Q: The target is a HIRAN domain-containing protein from Candidatus Arthromitus, with this sequence: MHDIYTAIIQTGFNKSKRILNLGEEVILLKEPENNYDSEAISCVVPSVGKIGYVINNFRTLPIGCFSAGRIYDMFKVGIFAETKFIVNNISILKLNLESRNILNDIYKSSFSNLF

The starting design is a 69-residue minibinder: MSAEELFEEALERAREKFYVFYPILLEIYRKYRGEESVRELLREALEAESAFEFVLVLLRLKKRVKELS

Modelled complex:
Amino acid sequence: MHDIYTAIIQTGFNKSKRILNLGEEVILLKEPENNYDSEAISCVVPSVGKIGYVINNFRTLPIGCFSAGRIYDMFKVGIFAETKFIVNNISILKLNLESRNILNDIYKSSFSNLF
Amino acid sequence: MSAEELFEEALERAREKFYVFYPILLEIYRKYRGEESVRELLREALEAESAFEFVLVLLRLKKRVKELS
């Protein structure tokens, strides 16, 4: 199996960015309600919440990384990823392809599917 | 400290570590805390060392809750 790498950029206007560590686990979670990008994929840190987005811009995408549009169809709702490299507000993540289906029933219809 | 208090303390620790999943866990706890098999799975979820492990237990919790409904 070939490894899939993607990149996220941290967003927000507050002064504290979330410091990711090498090997740190994150969740890439689709945002179909996003009015600015129908392929938007948020980056979520389990302990704090959303910190940014998967890059979907040719101009900012690091070499060797898949854009949001290219990974969009690799999972339905969300997927886990591991932090492999960090430069400033850009982090390079390796997808955990084993996890591509694990979040389907958890985040299905947000909280509307409450058991 | 009572068993209920220990369990509620464990839920608060999970809120700190797995914040994004806490509302789901809390809802299960509130509705099904009297079910021993659900309490056992809640304890497993609170002992998880990673979010991936935590979600695997949450899936088992959802299945168990569906069987009870």

Where do they meet?

A: The binder's helix 2 lies along the target loop containing P46 and S47. Its helix 4 covers the target's strand residues E25 and F80 and a helical face bearing I102, L103 and I106. All structures and effects on binding described here are computed, not measured.

Q: What does V55A do in the binder's helix 4?

A: V55 sits against the target's F80, I102, L103 and I106. The alanine variant is a better predicted binder and becomes the current lead. A55 keeps only F80, while binder V20 gains a hydrogen bond to target Y107, and binder K62 moves its hydrogen bond from the backbone of target D105 to that of I106. A smaller side chain may let the helix settle more comfortably.

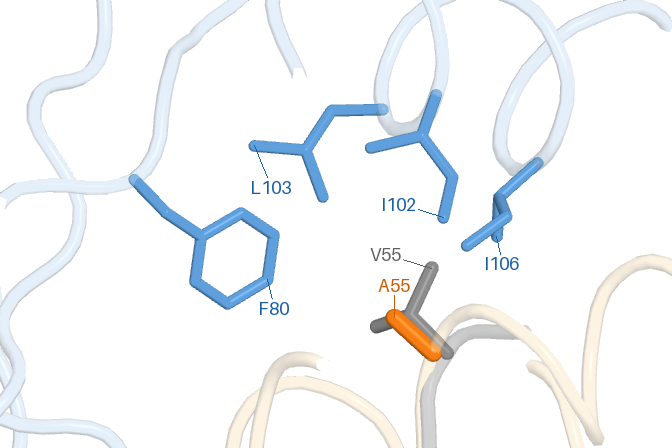
V55A is shown with target F80, I102, L103 and I106, with the old side chain gray, the new one orange and target residues blue. Here and below, any dashes link polar atoms that lie close in one sampled model; the text counts only contacts that most of the models share.

Q: What about A51Q, a turn earlier?

A: A51 touches target P46 and hydrogen-bonds through its backbone to target E25. Predicted affinity is far lower with glutamine, so alanine stays. Q51 adds hydrogen bonds to E25 and contact with target F80, but binder Y19 and V20 lose their backbone bonds to P46. The longer side chain probably pushes helix 2 off that loop.

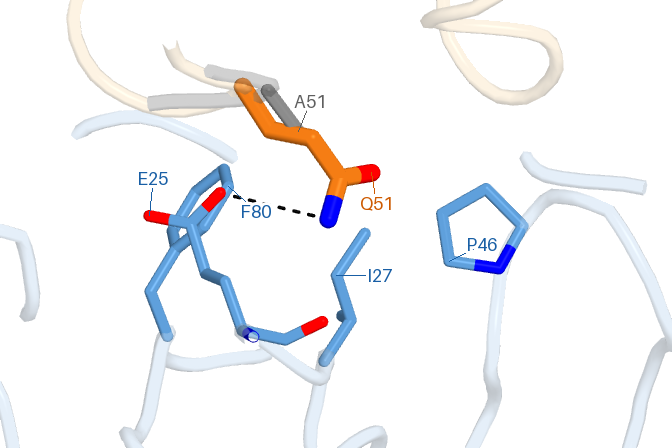
A51Q is shown with target E25, I27, P46 and F80.

Q: How does F21V fare in helix 2?

A: F21 rests against the target's F80, L103 and Y107. This variant is a far poorer predicted binder and is dropped. It has no reliably modelled placement, so its contacts are unknown. Valine is plausibly too short to fill the hydrophobic space the ring occupies.

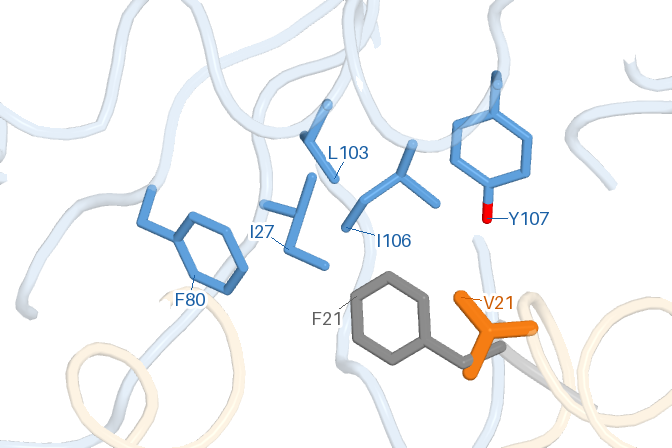
F21V is overlaid on the earlier design's pose, beside target I27, F80, L103, I106 and Y107.

Q: And L59F, in helix 4?

A: L59 contacts target D105 and I106. The mutation is expected to reduce affinity, so leucine remains. Phenylalanine keeps both neighbours and adds target I102, so the contacts alone don't explain the loss. The rigid ring may fit less well between the helices.

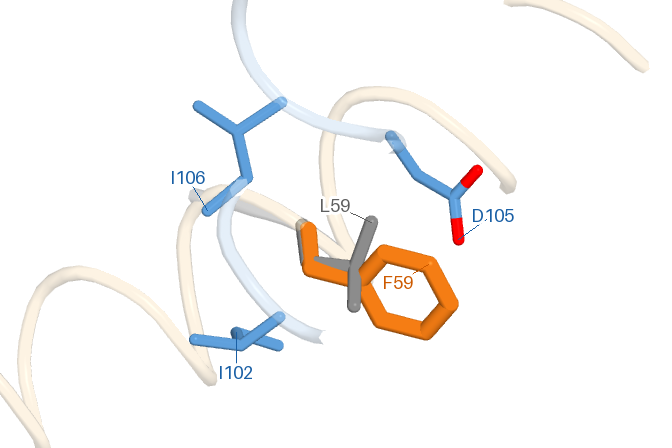
L59F is shown with target I102, D105 and I106.

Q: What happens with E27Y?

A: E27, in helix 2, only grazes target S110 and F111. Predicted affinity is about the same, and the current lead stands. The tyrosine hydrogen-bonds to the backbone of F111 and lies against both F111 and target L114. Added contact at this edge seems to count for little.

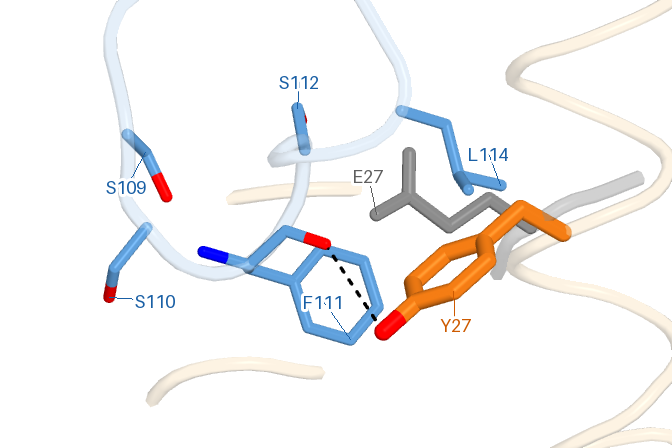
E27Y is shown with target S109, S110, F111, S112 and L114.

Q: What does K62L do?

A: K62, in helix 4, hydrogen-bonds to the backbone of target I106. The leucine variant is a far better predicted binder and becomes the current lead, retaining A55. L62 nestles against target I106 and S109. Binder A51 and L59 regain their starting contacts with target F80 and I102, respectively, though binder V20 loses its bond to target Y107. Covering I106 with a nonpolar side chain probably pays more than a hydrogen bond that competes with water.

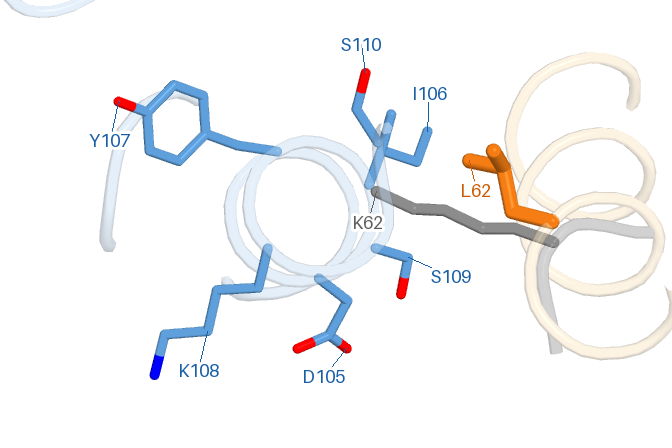
K62L is shown with the target stretch from D105 to S110.

Q: How about L56K, on the same helix?

A: L56 makes only faint contact with target I102. Lysine is expected to enhance affinity, and it joins A55 and L62 in the current lead. K56 lies more fully against I102. Its methylene chain may cover the isoleucine while its charge complements nearby target E98, although no salt bridge is predicted.

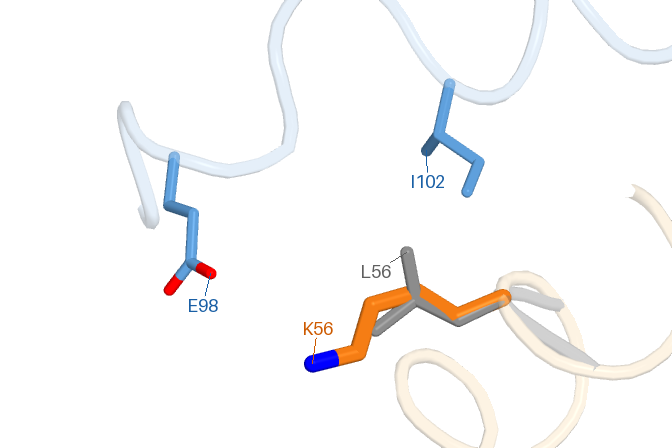
L56K is shown with target E98 and I102.

Q: And K63S, further along helix 4?

A: K63 just brushes target S109. Predicted affinity is essentially unchanged, so the mutation is not kept. Serine makes no consistent target contact, suggesting that this position contributes little.

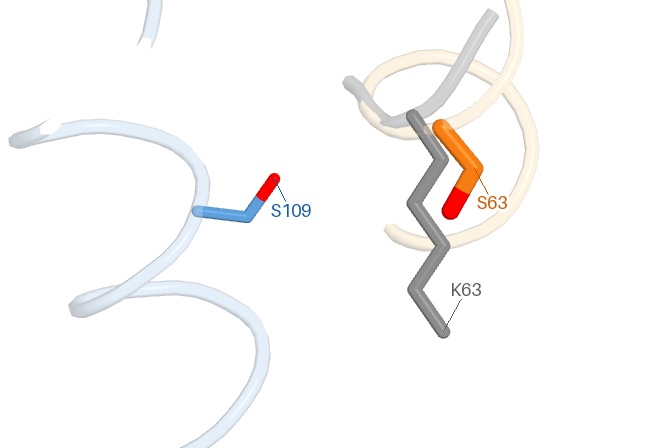
K63S is shown with target S109.

Q: What comes of V20K in helix 2?

A: V20 sits on target P46, and their backbones are hydrogen-bonded. Predicted affinity is much lower, and valine stays. The binder shifts, leaving K20 skimming target L29, while binder Y19, F21 and A51 lose their packing against target S47, F80 and P46, respectively. A long, charged side chain probably cannot fit where valine holds the loop.

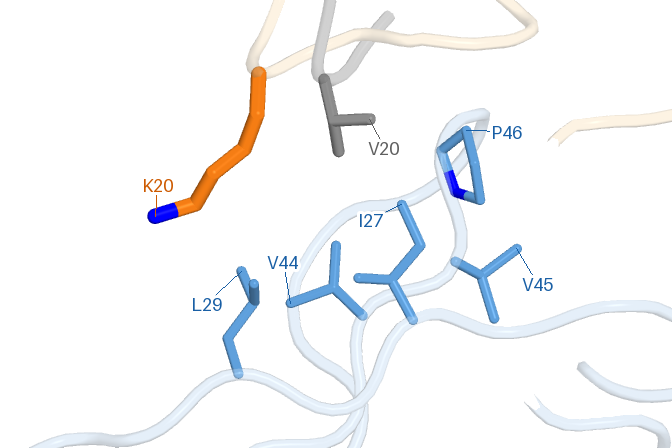
V20K is shown with target I27, L29, V44, V45 and P46.

Q: What about A55M?

A: In the current lead, A55 on helix 4 touches target F80 and I102. Methionine gives a far poorer predicted binder and is set aside. It additionally reaches target L103 and I106, but binder F21 loses F80 and L103. Bulk at position 55 appears to compete with F21 for the same space.

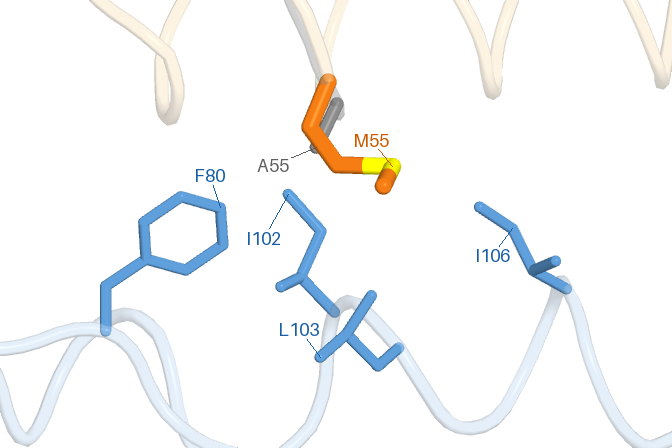
A55M is shown with target F80, I102, L103 and I106.

Q: How does Y19M fare?

A: Y19, in helix 2, contacts target S47 and makes a backbone-to-backbone hydrogen bond with target P46. Predicted affinity hardly moves, and tyrosine is retained. Methionine preserves both interactions, so the backbone's placement likely matters more here than the aromatic ring.

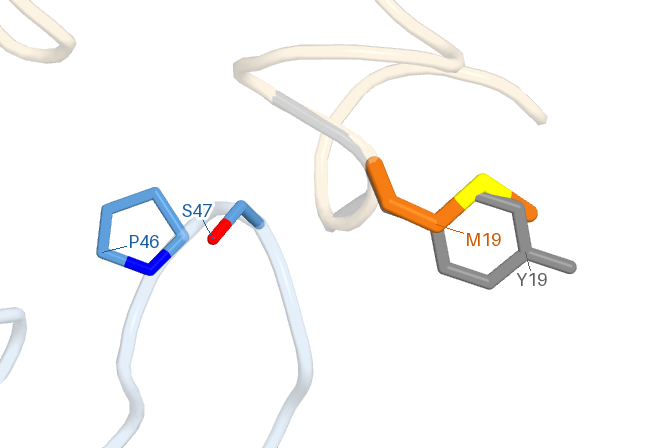
Y19M is shown with target P46 and S47.

Q: And F18M, in the binder loop just before it?

A: F18 has only glancing contact with target P46. The mutation is expected to reduce affinity and is left out. M18 sits more closely on P46, and binder V20 and F21 pick up target F115. However, F21 loses target F80 and binder A51 loses P46. The new packing may come at the expense of more useful central contacts.

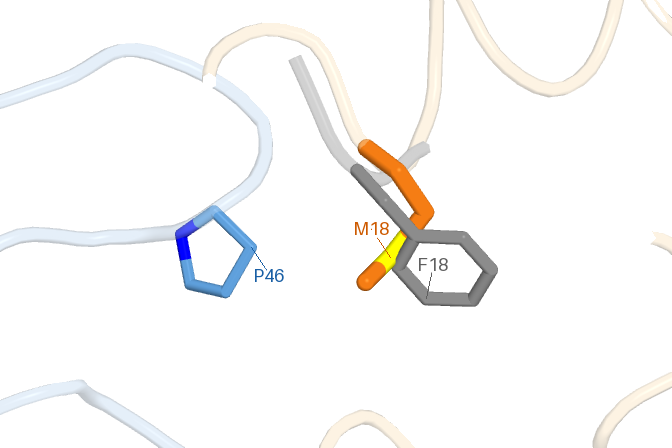
F18M is shown with target P46.

Q: What does K66L do, near the end of helix 4?

A: K66 leans on target S109. The variant is a comparable predicted binder, so the current lead is unchanged. L66 contacts target N113 instead, the backbone of binder L62 hydrogen-bonds to N113, and binder I28 meets target L114. These peripheral contacts apparently bring no net benefit.

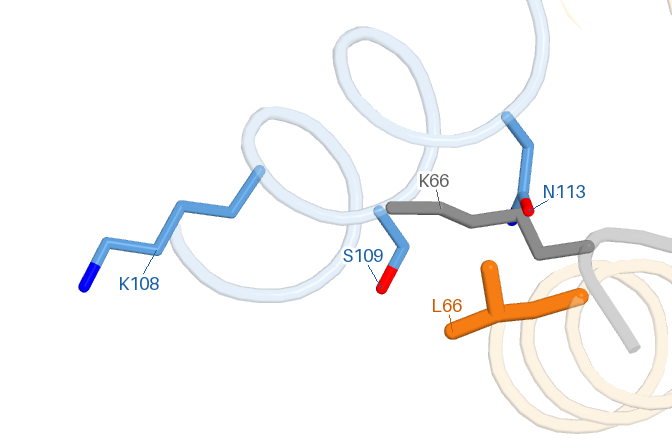
K66L is shown with target K108, S109 and N113.

Q: What about F52L, early in that helix?

A: F52 spreads over target F80, E98, S99 and I102, with its backbone hydrogen-bonded to target E25. Predicted affinity is similar with leucine, and phenylalanine stays. L52 keeps E25, F80 and S99, though binder F21 and A51 lose contact with F80. A smaller hydrophobic residue seems adequate, and losing F80 contacts need not be costly in itself.

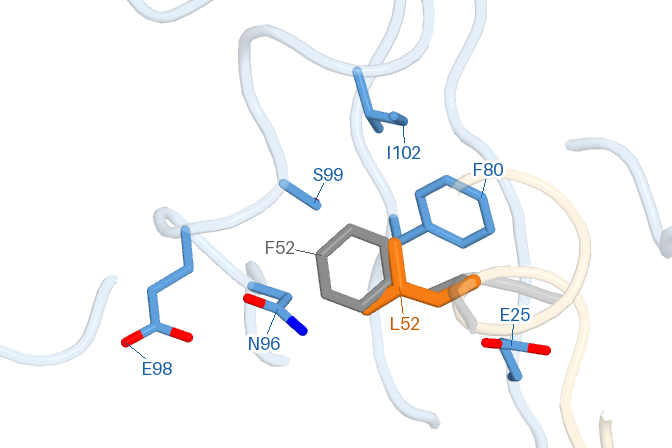
F52L is shown with target E25, F80, N96, E98, S99 and I102.

Q: How does A55S compare?

A: A55 still lies against target F80 and I102. Serine is expected to leave affinity about level and is not adopted. It touches only F80. Taken with valine and methionine, this suggests that small size matters more here than hydrophobicity.

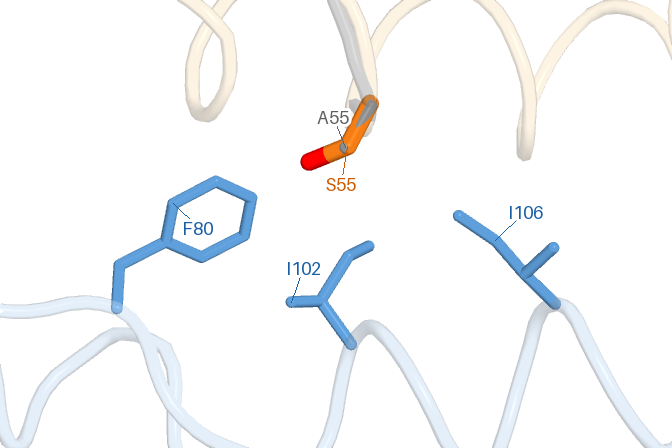
A55S is shown with target F80, I102 and I106.

Q: What happens with K31R in helix 2?

A: K31 scarcely reaches target F111. Predicted affinity is much the same, so lysine remains. Arginine has no persistent contact with the target, and either positive side chain probably stays mostly in water.

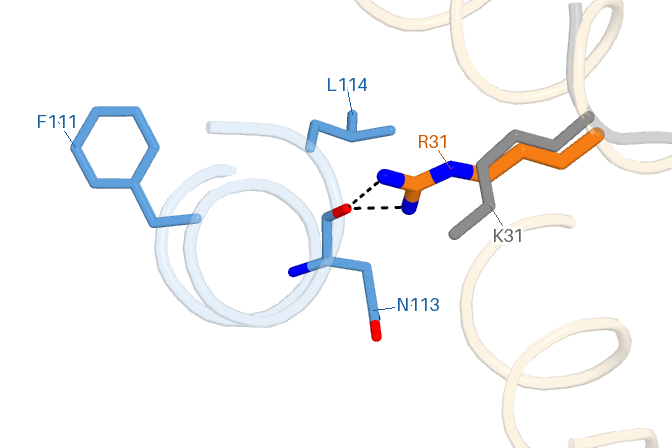
K31R is shown with target F111, N113 and L114.

Q: Which design is best overall?

A: The one carrying V55A, L56K and K62L. It is a far better predicted binder than the starting design, and its interface is modelled with confidence.

Its sequence is: MSAEELFEEALERAREKFYVFYPILLEIYRKYRGEESVRELLREALEAESAFEFAKVLLRLLKRVKELS

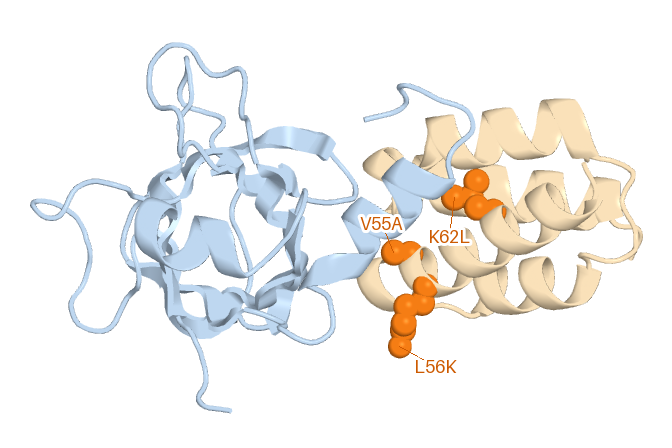
The final complex is shown with the target pale blue, the binder pale orange and the side chains that differ from the start as orange spheres.

Q: What does this target want from a binder?

A: The predictions favor backbone hydrogen bonds combined with well-sized hydrophobic side chains. In helix 2, binder positions 19 and 20 pair with the backbone of target P46. Position 19 accepts tyrosine or methionine, but 20 favors compact valine over lysine. Position 21 favors phenylalanine, which reaches target F80 and L103, and the preceding loop does better with phenylalanine than methionine at 18.

In helix 4, the backbones of binder positions 51 and 52 engage target E25. The predictions favor alanine at 51, phenylalanine or leucine at 52, and alanine or serine at 55. Along the target's helix, they favor lysine at 56 beside I102 and leucines at 59 and 62 around I106, with 62 giving the largest predicted gain.

They argue against adding bulk at 51, 55 or 59, placing a long charged residue at 20, or shrinking 21. The changes at peripheral positions 27, 31, 63 and 66 make little predicted difference. Extra contacts alone are a poor guide, especially when they disturb the binder's hold on target P46 or crowd binder F21.